Biochemist: The site on this ABC transporter domain, a bacterial protein of the family that uses ATP to drive transport, has an unusual centrepiece: a cysteine in a strand whose backbone is free to pair with a binder's. These are the two chains.
Target, ABC transporter domain: MNPGPVILEAVRLTKKIGKREVVKDVSFSVRAGEVFGFLGPNGAGKTTTIRMLTGLVRPSGGRVTVCGFDIRRDFLKAVRQIGCLIEYPEMYPYLTGWENLEHFQRMTPGIPKSRIGEVAEMTGLADRIHDRVSTYSLGMRQRLGIAQSLLGRPKILILDEPTNGLDPFGMQEMRTFIRRLAAEEGVGVLISSHLLNEIQLVADRVAILSDGKIIHSGTVGELLARKEKVRWRISPLETGKRILKEEGVDLYEEDGFLIASHRPEKAHLFNEKLVKNGAQVFQIETKLPTLEDLFMELTGGTSR
Starting binder, 67 residues: MKFSDSLFPGAVIYNGKTKYVVLARLSNGNYLVIPYDDDDDDDDDREFYEYDPKTGELIQVTEEDLL

This is the structural model for those sequences.
Amino acid sequence: MNPGPVILEAVRLTKKIGKREVVKDVSFSVRAGEVFGFLGPNGAGKTTTIRMLTGLVRPSGGRVTVCGFDIRRDFLKAVRQIGCLIEYPEMYPYLTGWENLEHFQRMTPGIPKSRIGEVAEMTGLADRIHDRVSTYSLGMRQRLGIAQSLLGRPKILILDEPTNGLDPFGMQEMRTFIRRLAAEEGVGVLISSHLLNEIQLVADRVAILSDGKIIHSGTVGELLARKEKVRWRISPLETGKRILKEEGVDLYEEDGFLIASHRPEKAHLFNEKLVKNGAQVFQIETKLPTLEDLFMELTGGTSR
Amino acid sequence: MKFSDSLFPGAVIYNGKTKYVVLARLSNGNYLVIPYDDDDDDDDDREFYEYDPKTGELIQVTEEDLL
Repeated sequence: MNPGPVILEAVRLTKKIGKREVVKDVSFSVRAGEVFGFLGPNGAGKTTTIRMLTGLVRPSGGRVTVCGFDIRRDFLKAVRQIGCLIEYPEMYPYLTGWENLEHFQRMTPGIPKSRIGEVAEMTGLADRIHDRVSTYSLGMRQRLGIAQSLLGRPKILILDEPTNGLDPFGMQEMRTFIRRLAAEEGVGVLISSHLLNEIQLVADRVAILSDGKIIHSGTVGELLARKEKVRWRISPLETGKRILKEEGVDLYEEDGFLIASHRPEKAHLFNEKLVKNGAQVFQIETKLPTLEDLFMELTGGTSR
Repeated sequence: MKFSDSLFPGAVIYNGKTKYVVLARLSNGNYLVIPYDDDDDDDDDREFYEYDPKTGELIQVTEEDLL
């Protein structure tokens, strides 16, 4: 699949609030049809960055372009291309989903009433759009808020913590919806989240933030490449340790297993050597890499 | 004032004869708006306002409020 064009670009974004540098030299881009994860703990600078991306907050340095429009010099042209949801929106709970969208549609010149049905269908609310919002789940209210932000036909959708407060099924539904929206409508989607492993399941590319800086970025596959570990259950354990160490494999012991840092494809080579040297191998199991593991590694081993 | 609501740029309101572009709905039900001016739409001097649709009142929004 060829990547779409870049629709949102941040270059060396910096924000100082008083003497604190809250956002420090942040650069990234989002492409059409791409789900981009902007990940990190609370307080890492995610929301302040989003407010600079949308032109609500003036950067101390750097620039933002949206569809080729500079957010500072071409503000209205740029911001028209952005749909943004920072928290779940407050809707009129006694009105239907349709009535809520119609309220906003009437305020927006050039958007026909037929657009309401389109965004209801895009967000999976068509069957419930005529029910009162008071009957909506939190996930449905969030999807209604996204439908509202889509009324103006933006090229990029920015979602700040879109799974916050959802139960596991609601999180899965939201991830599926986001992936489908990007794929079918060609909208670029930027998701900020502190839930690295949840967004790993939906994002194509990510930037991982700590203390206002991007500490790593790239495709999820590239970031986790060569991070697989292999769990070995070997008897005698000390024979397993010796032989794997002789092969140059970094390893540690956990719950009676040896956890080895090597490509899973090499397991057959090590298994042959272990058996030839009198070891019994009872289990060989790939341990799946996660973005949380990577984050802990990159922040200097403060993790366990 | 809270800027924790959705953005839906492109909506327009009038307060008297003055045209404003609506950028967002705020959690208190008011709107974040800017004055519309074809000659001035890309200036660093942009001033944001909170607009109360019930009263028509405009209150200038500070950078502290937007952070």
The cysteine is Cys84 of the target. How does the starting binder meet it?

Structural biologist: Leu7 of the binder pairs backbone to backbone with Cys84 and also touches Thr54. Around that, binder residues Val21, Leu23, Ile34 and Phe48 cover the target's greasy Phe75 and Leu76, Tyr31 hydrogen-bonds to His103, and acidic residues face Arg58, Arg72 and Lys15. Every structure and every binding effect we discuss comes from computation; none has been measured.

Biochemist: Take Asp44Glu first, in a binder loop. It keeps the negative charge and adds one carbon. Would this variant be a stronger or a weaker candidate for binding the target?

Structural biologist: Neither; it is predicted to be equivalent, so the starting design stays the best so far. Asp44 forms salt bridges with the target's Arg58 and Arg72. Glu44 keeps only the one with Arg58, while the binder's Phe3 gains contact with Arg51. Retaining the charge beside Arg58 probably limits the change.

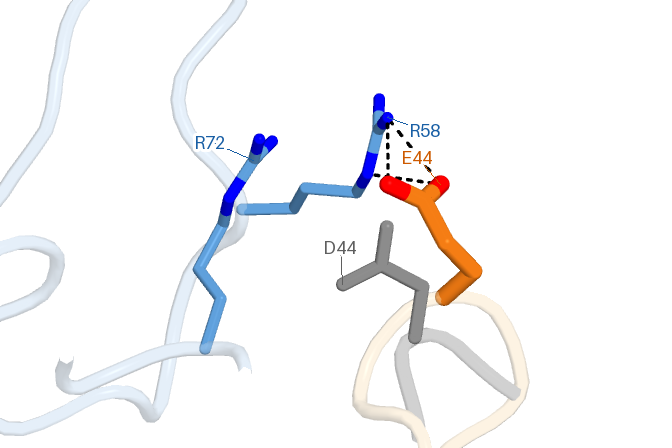
Close-up of Asp44Glu near target residues Arg58 and Arg72, with the old side chain in gray, the new one in orange and the target's residues in blue. Only one of the repeated predictions is pictured each time, with dashes for its possible hydrogen bonds; the description keeps to bonds found in a majority of the models.

Biochemist: The next step joins three mutations, Phe3His/Phe8Leu/Tyr36Leu, each replacing an aromatic side chain in a loop. Would the binder bind better or worse after them?

Structural biologist: Much worse, according to the prediction, and the variant is dropped. In the best design so far, Phe8 lies against the target's Phe104 and Gln148, while Phe3 and Tyr36 make only slight contact. The model finds no reliable placement for the triple mutant, so there are no new contacts to compare. Losing aromatic surface may contribute, but the three changes can't be separated.

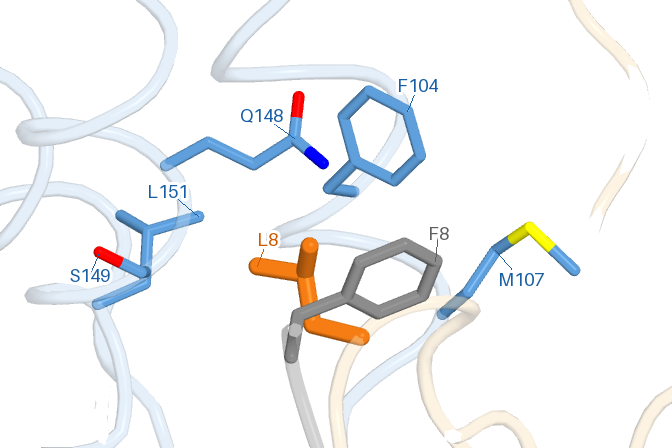
Close-up of Phe8Leu with target residues Phe104, Met107, Gln148, Ser149 and Leu151.

Biochemist: Now Tyr31Thr/Ile34Leu/Leu66Glu. The first two are on the fourth strand, the third in the loop near the C-terminus. Is this harmful or helpful to the complex with the target?

Structural biologist: Harmful, and by a large margin in the prediction; the best design so far is unchanged. It has Tyr31 hydrogen-bonded to His103 and resting on Met107, Ile34 against Phe75 and Leu76, and the backbone of Leu66 hydrogen-bonded to Arg51. Again the variant has no dependable pose. Threonine lacks tyrosine's aromatic ring, which could matter, but no single mutation can be blamed.

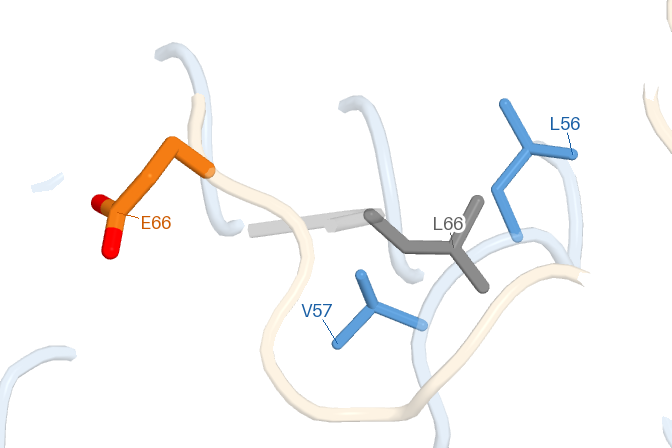
Close-up of Leu66Glu, with the variant laid onto the earlier design's pose, near target residues Leu56 and Val57.

Biochemist: Val12Leu comes alone, a slightly larger greasy side chain on the second strand. My supervisor wants to know: is this version a better binder than the best design so far?

Structural biologist: No, the two are predicted to be on par, and Val12 stays. Val12 pairs through its backbone with the target's Met107 and touches Pro109. Leu12 only grazes both. Elsewhere, Arg25 gains a hydrogen bond to Tyr92 and the backbone of Asp44 gains one to Arg58, while Arg46 loses its bond to the backbone of Arg72. These gains and losses may roughly cancel.

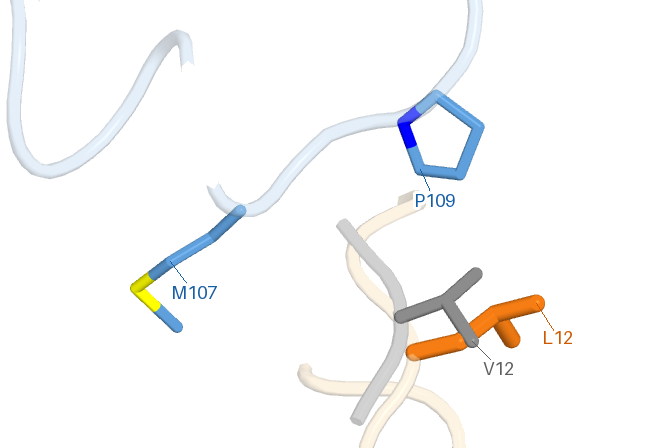
Close-up of Val12Leu with target residues Met107 and Pro109.

Biochemist: Next, Ile34Val/Asp41Leu/Glu63His: a trimmed side chain on the fourth strand and two lost negative charges in loops. Is this variant going to bind the target worse?

Structural biologist: No, about equally, by the prediction, so it isn't carried forward. Val34 keeps Phe75 but loses Leu76. Asp41 had only slight contact, and Leu41 has no steady one. His63 gives up Glu63's salt bridge with Lys15, and the backbone of Leu66 loses its hydrogen bond to Arg51. Pro9 moves from Val79 to Ile82 and Gly152. The contacts don't explain why these losses cost so little.

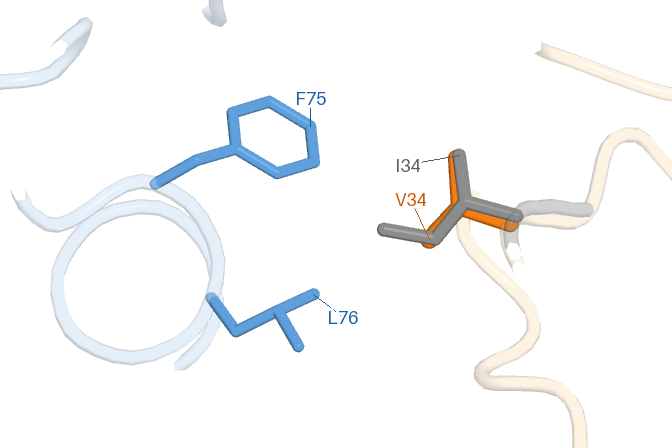
Close-up of Ile34Val with target residues Phe75 and Leu76.

Biochemist: The following step works on the first strand and the loop after it: Asp5Met/Ser6Val/Phe8Asn. Two polar residues become greasy and one aromatic becomes polar. How does that alter the way the binder recognises the target?

Structural biologist: Recognition improves in the prediction, and this becomes the best design so far. Asp5 made only slight contact, whereas Met5 sits against Leu56 and Ile86 and pairs with Ile86 through the backbone. Ser6 gives up a hydrogen bond to Gln148, but Val6 covers Pro89, Gly145, Gln148 and Ser149. Asn8 touches its neighbours more lightly than Phe8 did. Greasy side chains plausibly suit the surface facing positions 5 and 6, though the three mutations were not tested apart.

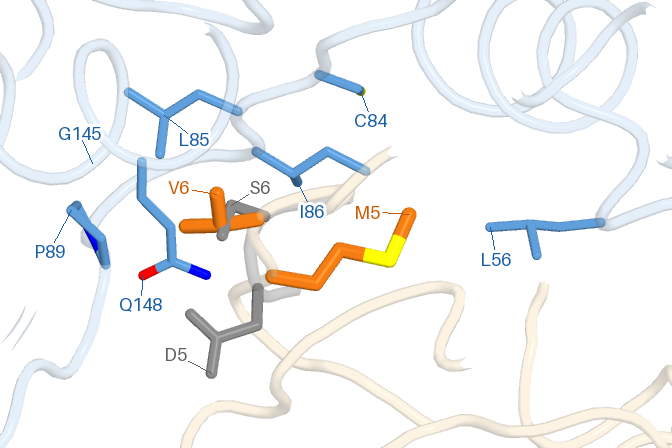
Close-up of Ser6Val and Asp5Met with target residues Leu56, Cys84, Leu85, Ile86, Pro89, Gly145 and Gln148.

Biochemist: Staying on that strand, consider Val6Leu/Leu7Val, together with Leu67Tyr at the C-terminal end. Would the variant be a stronger or a weaker candidate?

Structural biologist: Neither; the prediction puts it level, and the best design so far is kept. The strand's contacts are rearranged, though. Leu6 now pairs with Cys84 and touches Thr54 and Ile82, while Val7 leaves Cys84 for Phe104. Met5 loses its pairing with Ile86 as Ser4 gains one. Tyr67 still covers Ile17 and Val57 but loses the backbone hydrogen bond to Arg51. One residue taking over another's role may explain the even result.

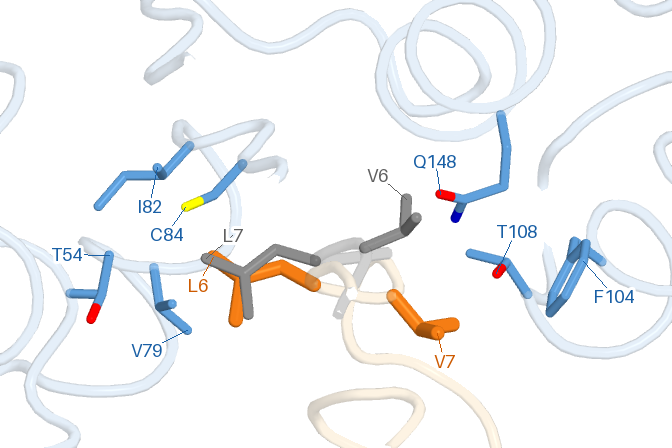
Close-up of Val6Leu and Leu7Val with target residues Thr54, Val79, Ile82, Cys84, Phe104, Thr108 and Gln148.

Biochemist: Ala11Pro/Val12Leu/Arg46Pro puts two prolines into the binder, one on the second strand and one in a loop, and brings back leucine at 12. Would the binder bind better or worse after it?

Structural biologist: Better, as predicted, and it becomes the best design so far. Pro11 still touches Met107, and Leu12 this time keeps both the backbone pairing with Met107 and the contact with Pro109. Pro46 stays against Phe75 but loses Arg46's hydrogen bond to the backbone of Arg72. Removing a positive charge close to Arg72 may help. Leucine at 12 was neutral alone in the earlier design, but the gain still can't be assigned to one mutation.

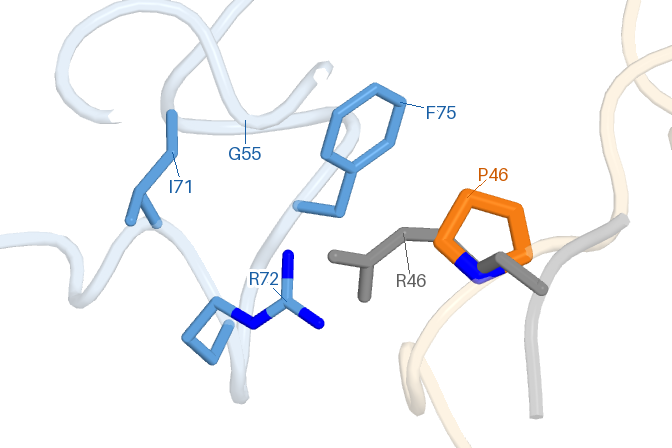
Close-up of Arg46Pro with target residues Gly55, Ile71, Arg72 and Phe75.

Biochemist: Asp44Glu returns, now in this changed setting. Is it harmful or helpful to the complex?

Structural biologist: Harmful, the prediction says, so Asp44 remains. Here Asp44 only grazes the target's Arg72 and Arg73, and Glu44 grazes Arg72 alone. Phe3 gains contact with Leu56, while Val6 loses Gly145. Such small shifts don't really explain the drop.

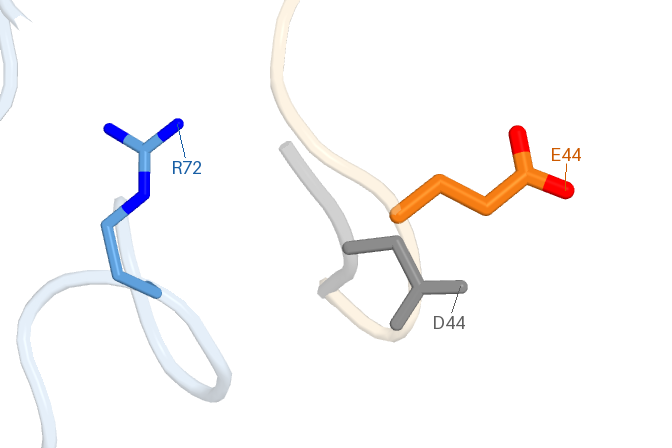
Close-up of Asp44Glu with target residue Arg72.

Biochemist: Leu7Met is a single mutation at the residue facing Cys84, swapping a branched greasy side chain for a longer, unbranched one. My supervisor's question again: is it a better binder than the best design so far?

Structural biologist: Yes, it is the better binder by prediction, and it is carried forward. Both residues pair with Cys84 through the backbone and touch Thr54. Leu7 also reaches Ile82, whereas Met7 reaches Leu56 instead. Methionine's longer, more flexible chain may fit this greasy spot better, and since nothing else changed, the predicted gain belongs to this mutation.

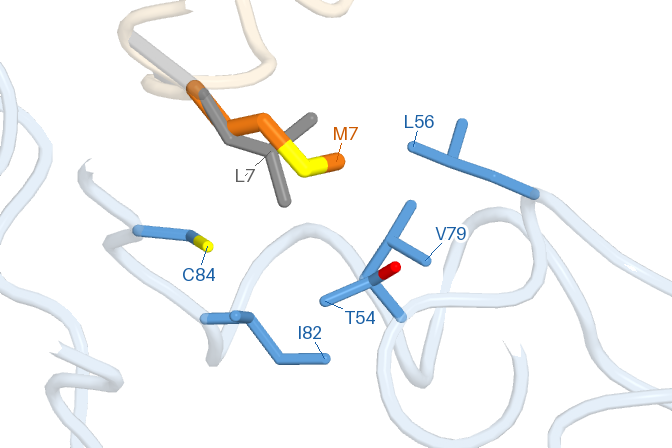
Close-up of Leu7Met with target residues Thr54, Leu56, Val79, Ile82 and Cys84.

Biochemist: Then Arg25Thr/Ser27Ala/Asp43Tyr, on the third strand and in two loops. Is this variant going to bind the target worse?

Structural biologist: No, about equally, as modelled, and the best design so far stands. Arg25 lies across Met91, Tyr92 and Phe104; Thr25 keeps only Phe104 but gains a hydrogen bond to Gln148. Ala27 barely meets Glu90, which Ser27 touched properly. Tyr43 pairs with Phe75 through the backbone and covers Leu76, where Asp43 did little. Lost and gained contacts seem to offset each other.

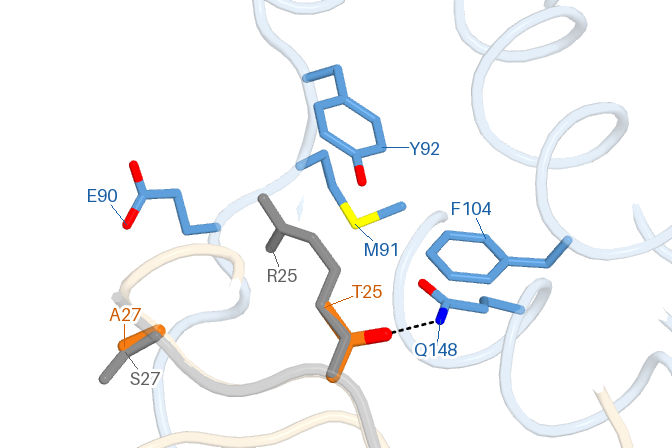
Close-up of Arg25Thr and Ser27Ala with target residues Glu90, Met91, Tyr92, Phe104 and Gln148.

Biochemist: Asp44Glu once more, now with Met7 in place. How does it alter the way the binder recognises the target?

Structural biologist: Recognition is predicted to be unchanged, and Asp44 is kept. Asp44 grazes Arg72 and Arg73, Glu44 only Arg72. With so little contact either way, a small effect is unsurprising, although the contacts don't show why the same mutation looked worse before Met7 arrived.

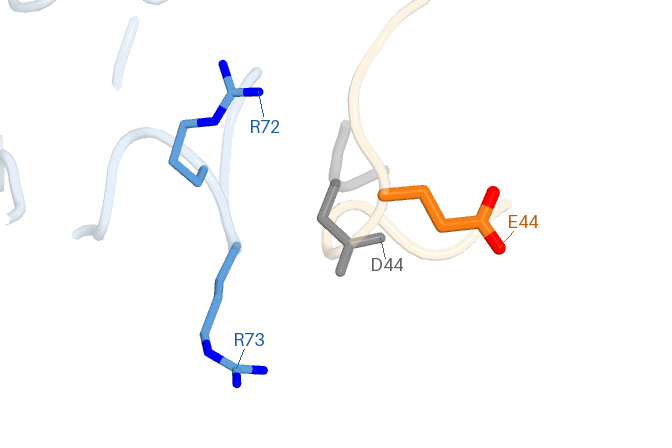
Close-up of Asp44Glu with target residues Arg72 and Arg73.

Biochemist: Val6Leu now comes alone, one carbon larger on the first strand. Would it be a stronger or a weaker candidate?

Structural biologist: Weaker, by the prediction, so Val6 stays. Val6 touches Leu85, Pro89, Gly145, Gln148 and Ser149. Leu6 keeps Leu85, Gly145 and Gln148 but loses the other two, and neighbouring Asn8 loses its hydrogen bond to Gln148. The bulkier side chain probably fits less well here.

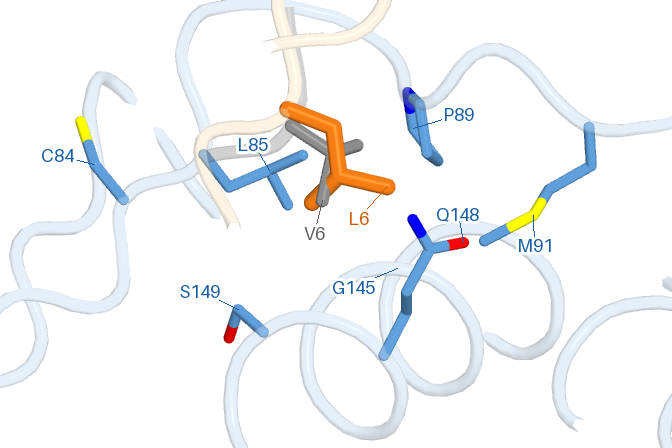
Close-up of Val6Leu with target residues Cys84, Leu85, Pro89, Met91, Gly145, Gln148 and Ser149.

Biochemist: And Phe3Tyr/Met7Ile/Pro9Asp, which puts a branched side chain opposite Cys84 and a negative charge in the loop at 9. Would the binder bind better or worse?

Structural biologist: Far worse, the prediction says, and the variant is rejected. Tyr3 gains Leu56 and Ile86, and Asp9 forms a salt bridge with Arg80. But Ile7 turns to Phe104 and loses the pairing with Cys84, and Met5 loses its pairing with Ile86. Losing that strand pairing may outweigh the new salt bridge, though the three mutations came together.

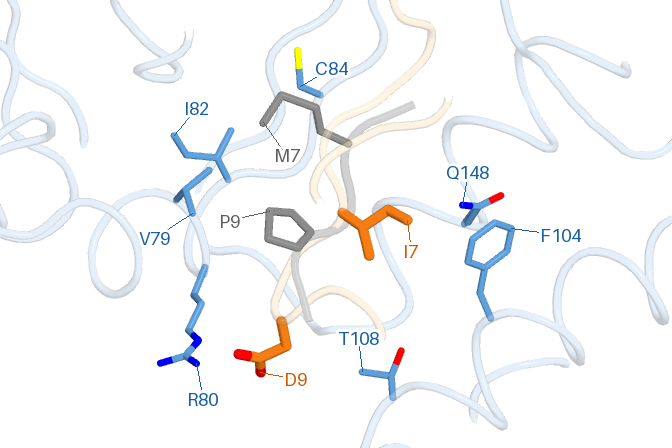
Close-up of Met7Ile and Pro9Asp with target residues Val79, Arg80, Ile82, Cys84, Phe104, Thr108 and Gln148.

Biochemist: So which design finishes as the best?

Structural biologist: The one with Met7, which differs from the start by Asp5Met/Ser6Val/Leu7Met/Phe8Asn/Ala11Pro/Val12Leu/Arg46Pro. It is predicted to be far better than the starting binder, with a confidently modelled interface.
Final binder: MKFSMVMNPGPLIYNGKTKYVVLARLSNGNYLVIPYDDDDDDDDDPEFYEYDPKTGELIQVTEEDLL

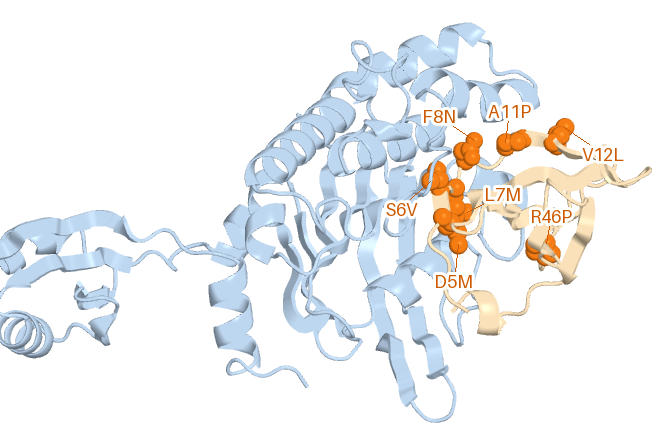
The whole final complex, with the target in pale blue, the binder in pale orange and the side chains that differ from the start as orange spheres.

Biochemist: What does this target want from a binder, then?

Structural biologist: Above all, the predictions favor a greasy first strand that pairs with the target's Ile86 and Cys84. Position 7 has the clearest evidence: methionine beats leucine on its own, while valine and isoleucine each came with a lost Cys84 pairing, though always alongside other mutations. Position 6 favors valine, since leucine alone is worse in the later design. Methionine at 5 and asparagine at 8 arrived in a helpful group, so their separate worth is open.

Biochemist: And beyond that strand?

Structural biologist: Greasy residues at 21, 23, 34 and 48 cover Phe75 and Leu76; of these only 34 was varied, and valine there was tolerated within a neutral group. Tyr31, bonded to His103, looks worth keeping, but its replacement was never isolated. Position 12 accepts valine or leucine, and proline at 11 and 46 came with a gain they share. Near Arg72, an acid such as Asp45 makes sense and a positive charge is best avoided. At 44, aspartate is the safer choice, as glutamate never helped. Glu63 bridges to Lys15, yet histidine there was tolerated in company. What the predictions warn against most is giving up the pairing with Cys84 for a new charge contact at the edge, such as Asp9 with Arg80.